The target was a bacterial MoaD family protein: MDMKVKFFAYIRDYTNSREIEFGYCKTVRELLQRLCKKYGQKFKDRVFKGEELSGEVLILVNGRDIVHLNHLNTTLNEDDEICIFPVIAGG

The starting binder was a nanobody of 124 residues: EVQLVESGGGLVKPGGSLRLSCAASGFSIINYALAWFRQAPGKEREFVSAILLEDVTYYADSVKGRFTISRDNAKNSLYLQMNSLRAEDTAVYYCAAGSLRGLWIPDPNSYNYWGQGTLVTVSS

Here is the predicted structure of the unmutated complex.
Amino acid sequence: MDMKVKFFAYIRDYTNSREIEFGYCKTVRELLQRLCKKYGQKFKDRVFKGEELSGEVLILVNGRDIVHLNHLNTTLNEDDEICIFPVIAGG
Amino acid sequence: EVQLVESGGGLVKPGGSLRLSCAASGFSIINYALAWFRQAPGKEREFVSAILLEDVTYYADSVKGRFTISRDNAKNSLYLQMNSLRAEDTAVYYCAAGSLRGLWIPDPNSYNYWGQGTLVTVSS
């Protein structure tokens, strides 16, 4: 089974896709690293600042923000749905 | 003042349809997670449906295929089209809005703004 990854708003400018099926990744970190390899430096610059999340994106796993899970170490299952949103201005 | 106001509830026979509306004021709905919850007498408030950015939608299993959530950003409004209604759909329906940051879609605690509710009764 493949994971489903959805991209929103300006994130799609870097992926040219609304949604992809993606091979299993053990953690959110692995998923994001492999997405960076697939989509290149512009995508990487939005997602990471060094080894940590940049703070410019929100990541939901099955509708739950990873801040309520284990952040980059959040473990994933084969049919998980991952949504990647931009951080919206304000607040 | 931030407000969410539901309307469109009423009495309907099994198999019938209703459309609920939720008008938001005091804030723009565009960048919020928007949801419908419902609460039947003597039960806990339960998740019905949610809609996120770019109209990505989620549904509780009990309503999937029968209910459709939608929104109109220009009218600052959220909607729930309910078809094939059943007696077990009888409840007070609440609309809610919450930040995408820190969201857990079916958890009522993820939502900061709530309407007062509209009653839907499905009865012969």

Residues are numbered sequentially along each chain, without an antibody numbering scheme. All structures and binding outcomes were computed, and none was measured.

The site spanned target strands bearing the nonpolar Phe8, Leu58, Leu60 and Phe85, a loop from Asn62 to Asp65, and a helical segment containing Val67 and His68. The nanobody's CDR2 loop lay against Phe8 and Phe85, while its CDR3 backbone formed hydrogen bonds with Gly63, Asp65 and His68. Each candidate was built on the best design so far, called the reference, and its changes were carried forward only if it ranked higher.

The first candidate, bearing leucine 103 to phenylalanine in CDR3, was predicted to engage the target less tightly than the starting reference. Leu103 had shared a backbone hydrogen bond with target Asp65. Phenylalanine offers the same backbone groups, but the variant could not be placed reliably, suggesting that the ring fitted poorly.

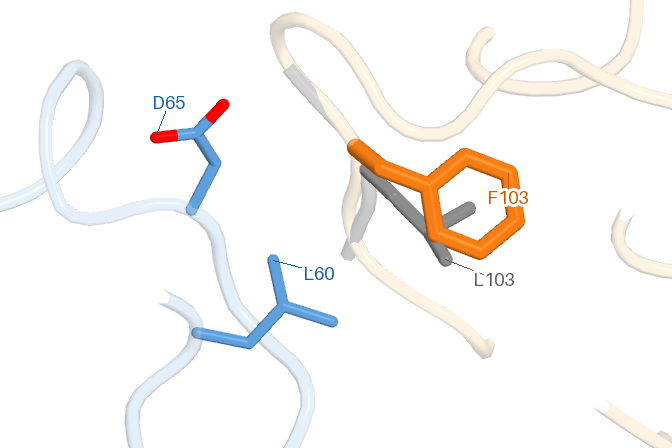
Leucine 103 (gray) to phenylalanine (orange) is shown with target Leu60 and Asp65 (blue). These views use one predicted model apiece and draw its polar contacts as dashes; the description keeps to bonds found in a majority of the models.

The form combining leucine 52 to tryptophan, leucine 53 to phenylalanine and tryptophan 104 to tyrosine was expected to perform far worse than the reference. Both CDR2 leucines had rested on target Phe85, and Trp104 on target Arg64. No dependable complex emerged. Crowding around Phe85 was plausible, although no change was isolated.

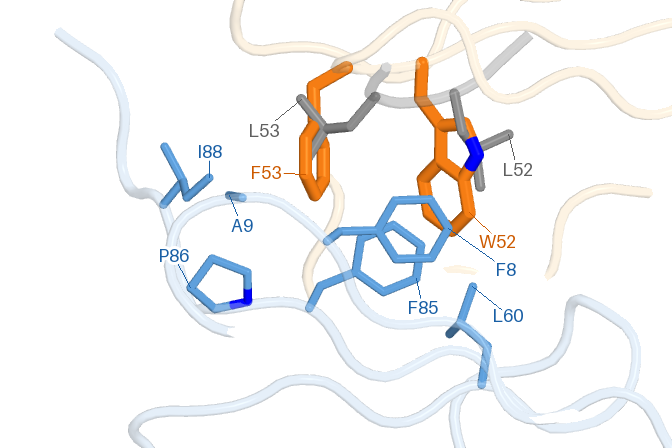
Leucine 52 to tryptophan and leucine 53 to phenylalanine appear with target Phe8, Leu60 and Phe85.

With asparagine 31 to proline, tyrosine 58 to glutamate and leucine 103 to tyrosine, predicted affinity declined sharply. The binder's placement became uncertain. Asn31 of CDR1 had touched target Ile88, and Tyr58 had hydrogen-bonded to target Glu81. Repulsion between the two glutamates, or another ring at 103, could have contributed.

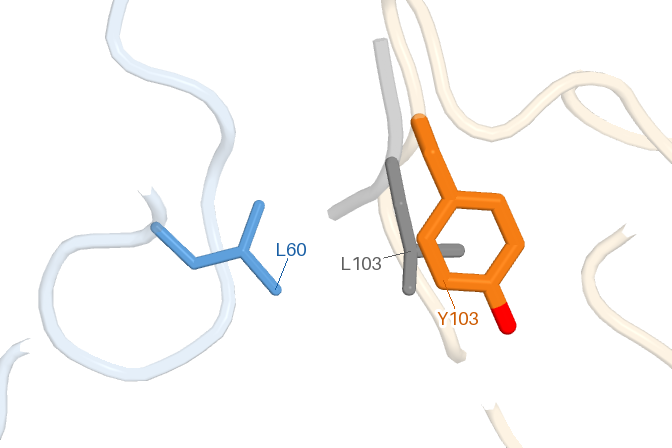
Leucine 103 to tyrosine is shown with target Leu60.

Modelling glycine 102 to threonine, tryptophan 104 to glutamate and isoleucine 105 to leucine suggested much poorer binding. The original CDR3 residues had followed the target loop, with Gly102 bonded to Asp65 and His68, Trp104 against Arg64, and Ile105 bonded to Gly63. Without a trustworthy structure, the loss could not be apportioned.

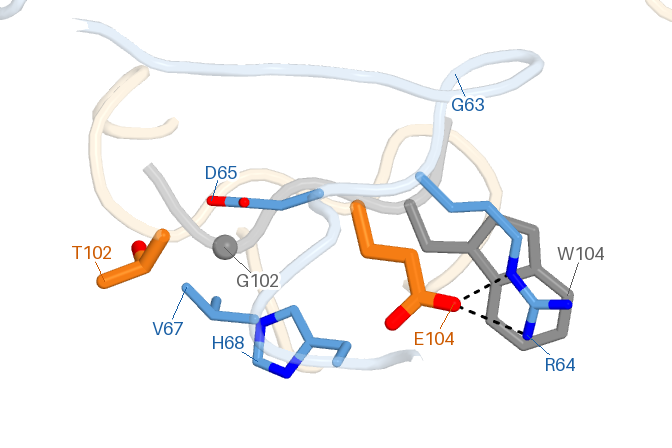
Glycine 102 to threonine and tryptophan 104 to glutamate appear with target Arg64, Asp65 and His68.

The binder bearing leucine 53 to proline, tryptophan 104 to aspartate and asparagine 112 to serine was predicted to engage more tightly, and became the reference. Pro53 still met target Phe85, while position 112 made no lasting contact before or after. Asp104 added a salt bridge to target Arg64 and touched His68. Binder Tyr58 gained contact with target Asn62 and a hydrogen bond to Gly63 but lost packing against Glu81, and binder Glu54 lost its bond to target Ala9. Charge pairing was a plausible contributor, but the gain belonged to the three changes together.

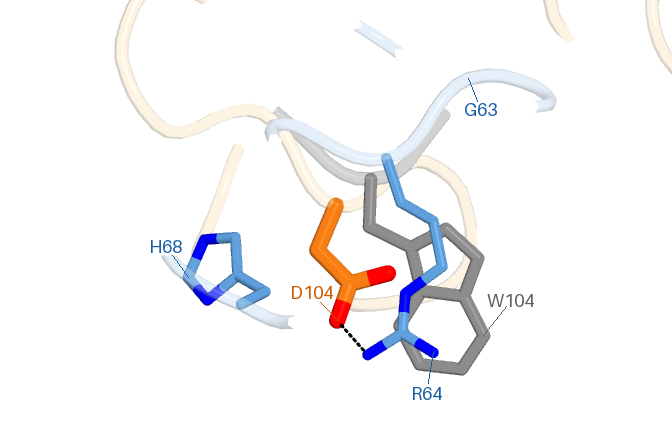
Tryptophan 104 to aspartate is shown with target Gly63, Arg64 and His68.

The form with tyrosine 32 to arginine, glutamate 54 to tyrosine and arginine 101 to isoleucine performed worse than this reference in the prediction. Position 32 had no regular partner either way. Tyr54 touched target Phe8 and Ala9 but lacked the glutamate's salt bridges to Arg12 and Arg18. Ile101 kept target Leu58 and lost Val87, and the backbone bond from binder Ile105 to target Gly63 disappeared. Any of these losses might have mattered.

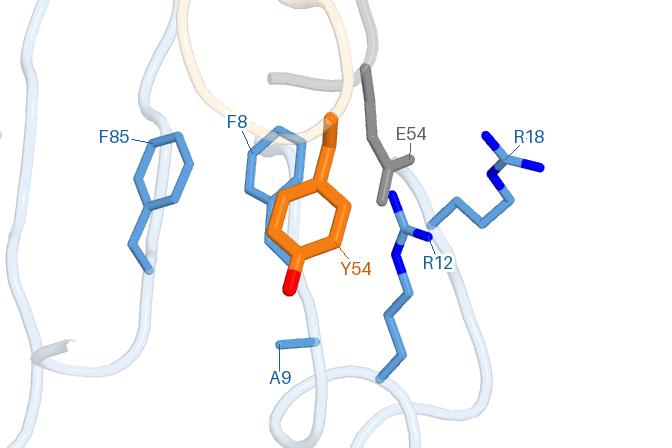
Glutamate 54 to tyrosine is shown with target Phe8, Ala9, Arg12 and Arg18.

For leucine 103 to phenylalanine, now made on the newer reference, computed affinity fell steeply. Where leucine had bonded to the backbone of target Asp65, phenylalanine again left the binding arrangement unresolved. Losses in two backgrounds strengthened the inference that a ring was unsuitable here.

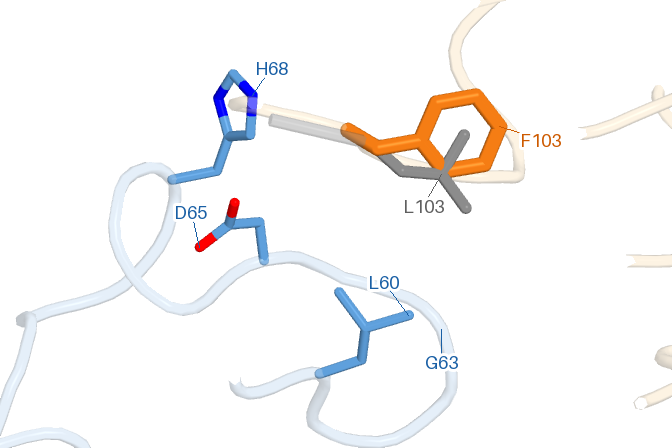
Leucine 103 to phenylalanine appears with target Leu60, Gly63, Asp65 and His68.

Evaluating glutamate 54 to alanine suggested poorer predicted binding. Alanine retained contact with target Phe8 but gave up the salt bridges to Arg12 and Arg18, apparently offering nothing to offset their loss.

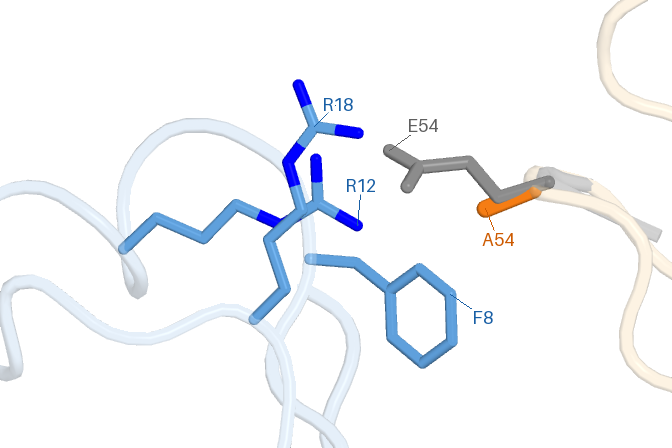
Glutamate 54 to alanine is shown with target Phe8, Arg12 and Arg18.

The binder bearing glutamate 54 to tyrosine and glycine 102 to tyrosine was modelled as engaging less tightly than the reference. Tyr54 traded its salt bridges for contact with target Ala9 and Phe85, while Tyr102 kept its backbone bonds and reached target Val67. However, binder Arg101 left target Leu58 and Val87, and binder Ile105 lost its bond to Gly63. The added bulk may have unseated neighbouring parts of CDR3.

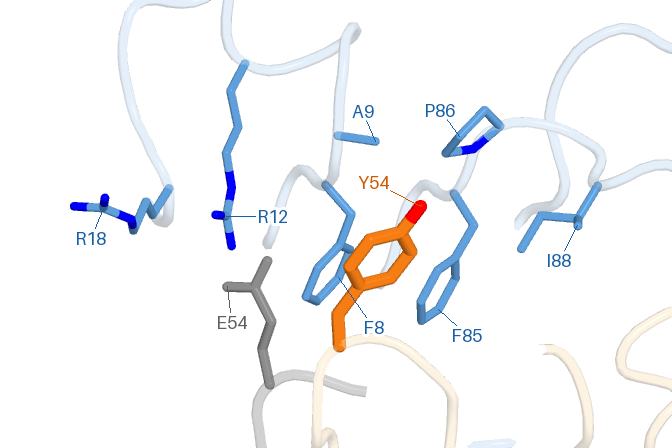
Glutamate 54 to tyrosine appears with target Phe8, Ala9, Arg12, Arg18 and Phe85.

The leucine 100 to serine form was predicted to perform far worse than the reference. This CDR3 leucine had lain against target Phe85, and the variant found no convincing position. A small polar side chain probably could not replace that hydrophobic cover.

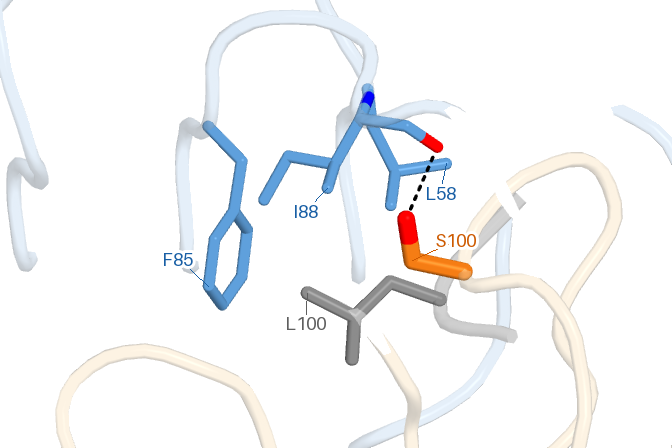
Leucine 100 to serine is shown with target Leu58, Phe85 and Ile88.

For the glycine 102 to asparagine variant, expected affinity declined greatly. Gly102 had bonded through its backbone to target Asp65 and His68, whereas asparagine yielded no reliable complex. Glycine's small size or conformational freedom may have helped the surrounding loop settle.

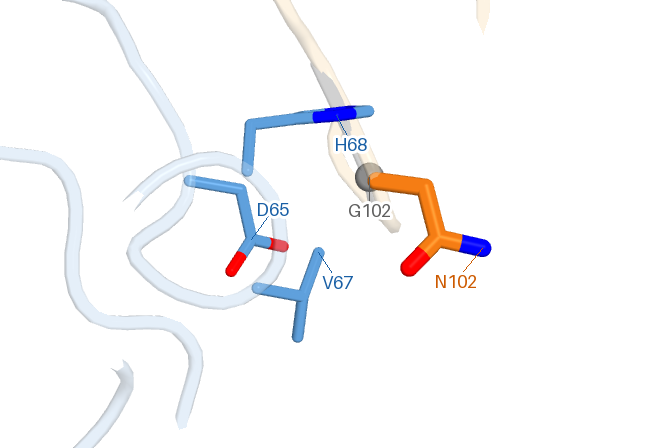
Glycine 102 to asparagine is shown with target Asp65, Val67 and His68.

Modelling aspartate 104 to lysine suggested poorer binding. Lysine still touched target Arg64 and His68, but the charge reversal removed the salt bridge. Binder Tyr58 also lost its contact with target Asn62 and its bond to Gly63. The result was consistent with a preference for aspartate's negative charge beside Arg64.

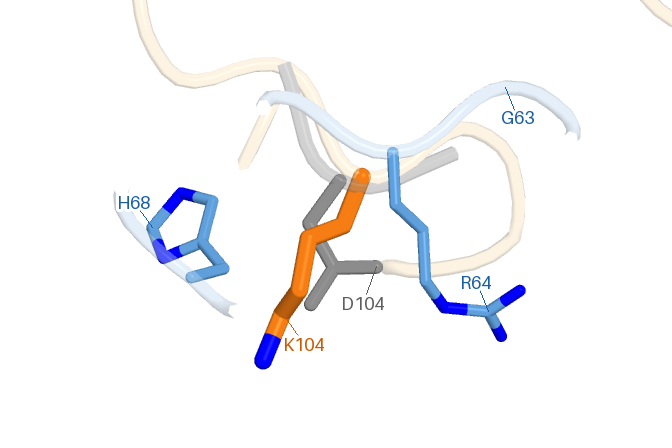
Aspartate 104 to lysine appears with target Gly63, Arg64 and His68.

The binder bearing glutamate 54 to glycine was predicted to engage more tightly, and became the reference. Gly54 only grazed target Phe8, the salt bridges to Arg12 and Arg18 were gone, and binder Tyr58 lost its bond to target Gly63. These contacts did not explain the gain. Since alanine had fared worse, backbone freedom peculiar to glycine may have outweighed the lost charge pairing.

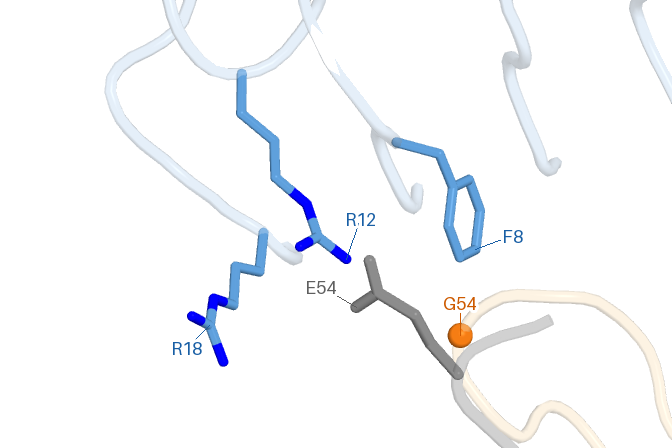
Glutamate 54 to glycine is shown with target Phe8, Arg12 and Arg18.

The form combining tyrosine 58 to methionine, glycine 102 to histidine and isoleucine 105 to glycine was computed to perform far worse than the reference. Met58 retained target Gly63 but lost Glu81, having no hydroxyl to offer it. His102 added contact with target Val67, Gly105 lacked isoleucine's packing against Gly63, and binder Arg101 left target Leu58. The backbone bonds at 102 and 105 survived, which suggested that they were insufficient alone.

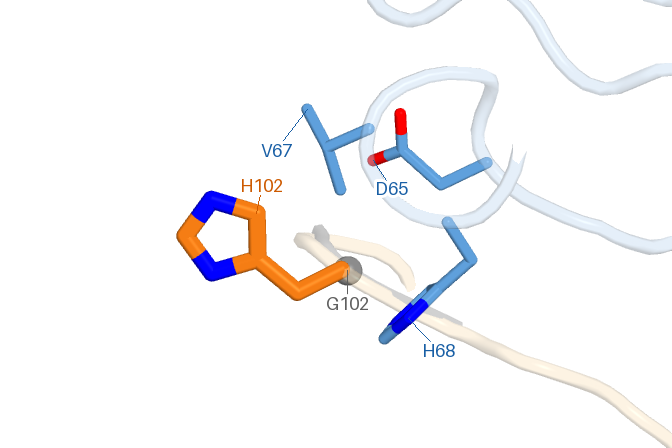
Glycine 102 to histidine appears with target Asp65, Val67 and His68.

For proline 106 to threonine, predicted affinity improved, and the change was carried forward. Neither residue maintained contact with the target, although binder Tyr58 regained its hydrogen bond to the backbone of target Gly63. Releasing proline's constraint on CDR3 may have helped indirectly.

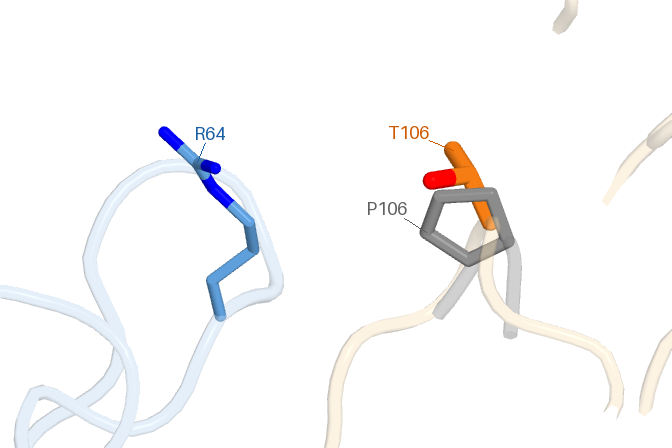
Proline 106 to threonine is shown with target Arg64.

Modelling leucine 103 to histidine suggested much poorer binding. The backbone bond to target Asp65 persisted, so the contacts gave no explanation. As with phenylalanine, a flat ring seemed a poor substitute for an aliphatic side chain, and histidine's polarity may have added to the cost.

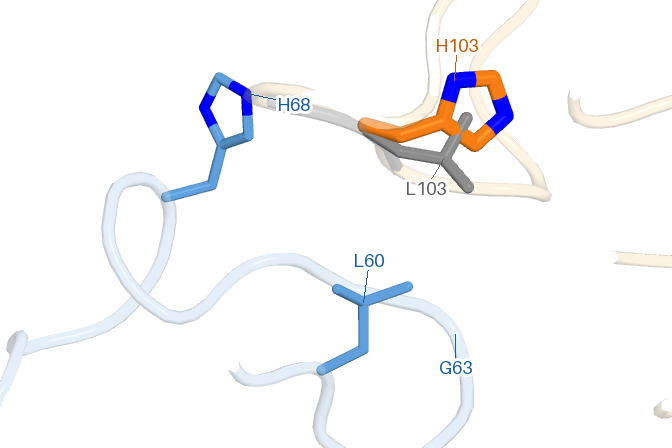
Leucine 103 to histidine appears with target Leu60, Gly63 and His68.

The binder bearing valine 56 to aspartate was expected to engage less tightly than the reference. This CDR2 valine had nestled against target Phe8 and Cys83. Aspartate instead formed a salt bridge with target Lys6 while lying near the like charge of Glu81, and binder Tyr58 lost its bond to target Gly63. The new ion pair apparently did not repay the repulsion and lost nonpolar contact.

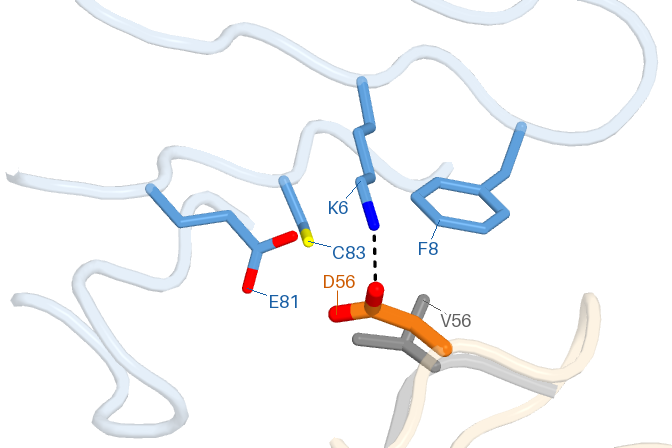
Valine 56 to aspartate is shown with target Lys6, Phe8, Glu81 and Cys83.

The form with leucine 52 to isoleucine and leucine 103 to isoleucine was predicted to perform better, and became the reference. Ile52 stayed against target Phe85. Ile103 kept the backbone bond to target Asp65 and added contact with Leu60. Binder Leu100 also reached target Leu58, although Tyr58 lost its bond to target Gly63. Altered branching may have improved the hydrophobic fit, but neither change was tested alone.

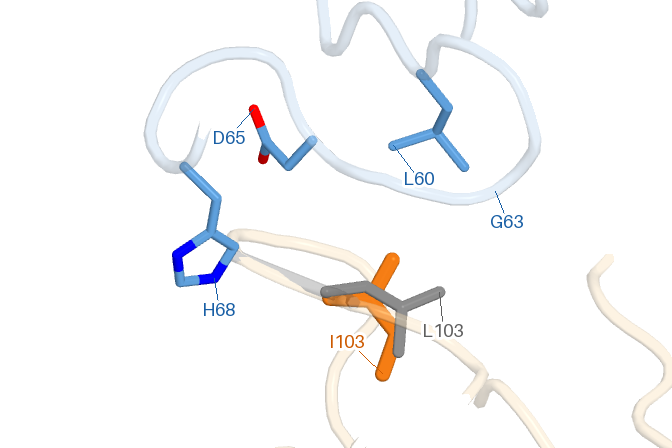
Leucine 103 to isoleucine appears with target Leu60, Gly63, Asp65 and His68.

This candidate was the best of the series, with predicted binding far better than that of the start. It carried Ile52, Pro53, Gly54, Ile103, Asp104, Thr106 and Ser112 in the sequence: EVQLVESGGGLVKPGGSLRLSCAASGFSIINYALAWFRQAPGKEREFVSAIIPGDVTYYADSVKGRFTISRDNAKNSLYLQMNSLRAEDTAVYYCAAGSLRGIDITDPNSYSYWGQGTLVTVSS

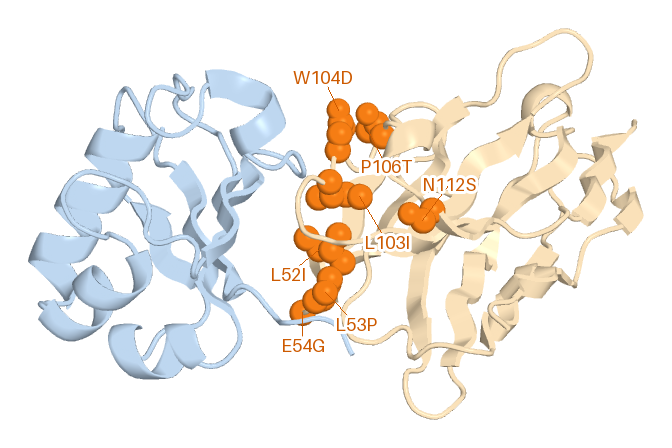
The final complex shows the target in pale blue, the binder in pale orange, and side chains differing from the start as orange spheres.

Against this target, the predictions favored a CDR3 whose backbone at 102, 103 and 105 bonded to target Gly63, Asp65 and His68. The preferred residues were glycine at 102, a branched aliphatic side chain at 103 beside target Leu60, aspartate at 104 opposite Arg64, and isoleucine at 105. Binder Ile52, Val56 and Leu100 supplied nonpolar cover for target Phe85, Phe8 and Leu58, with Arg101 also resting on Leu58 and Tyr58 hydrogen-bonding to Glu81. Glycine at 54 and threonine at 106 were favored despite little or no direct contact.

The predictions disfavored rings at 103, larger residues at 102, serine at 100, lysine at 104 and aspartate at 56. An added contact or salt bridge was a poor guide on its own, and had to be weighed against what the rest of the interface gave up.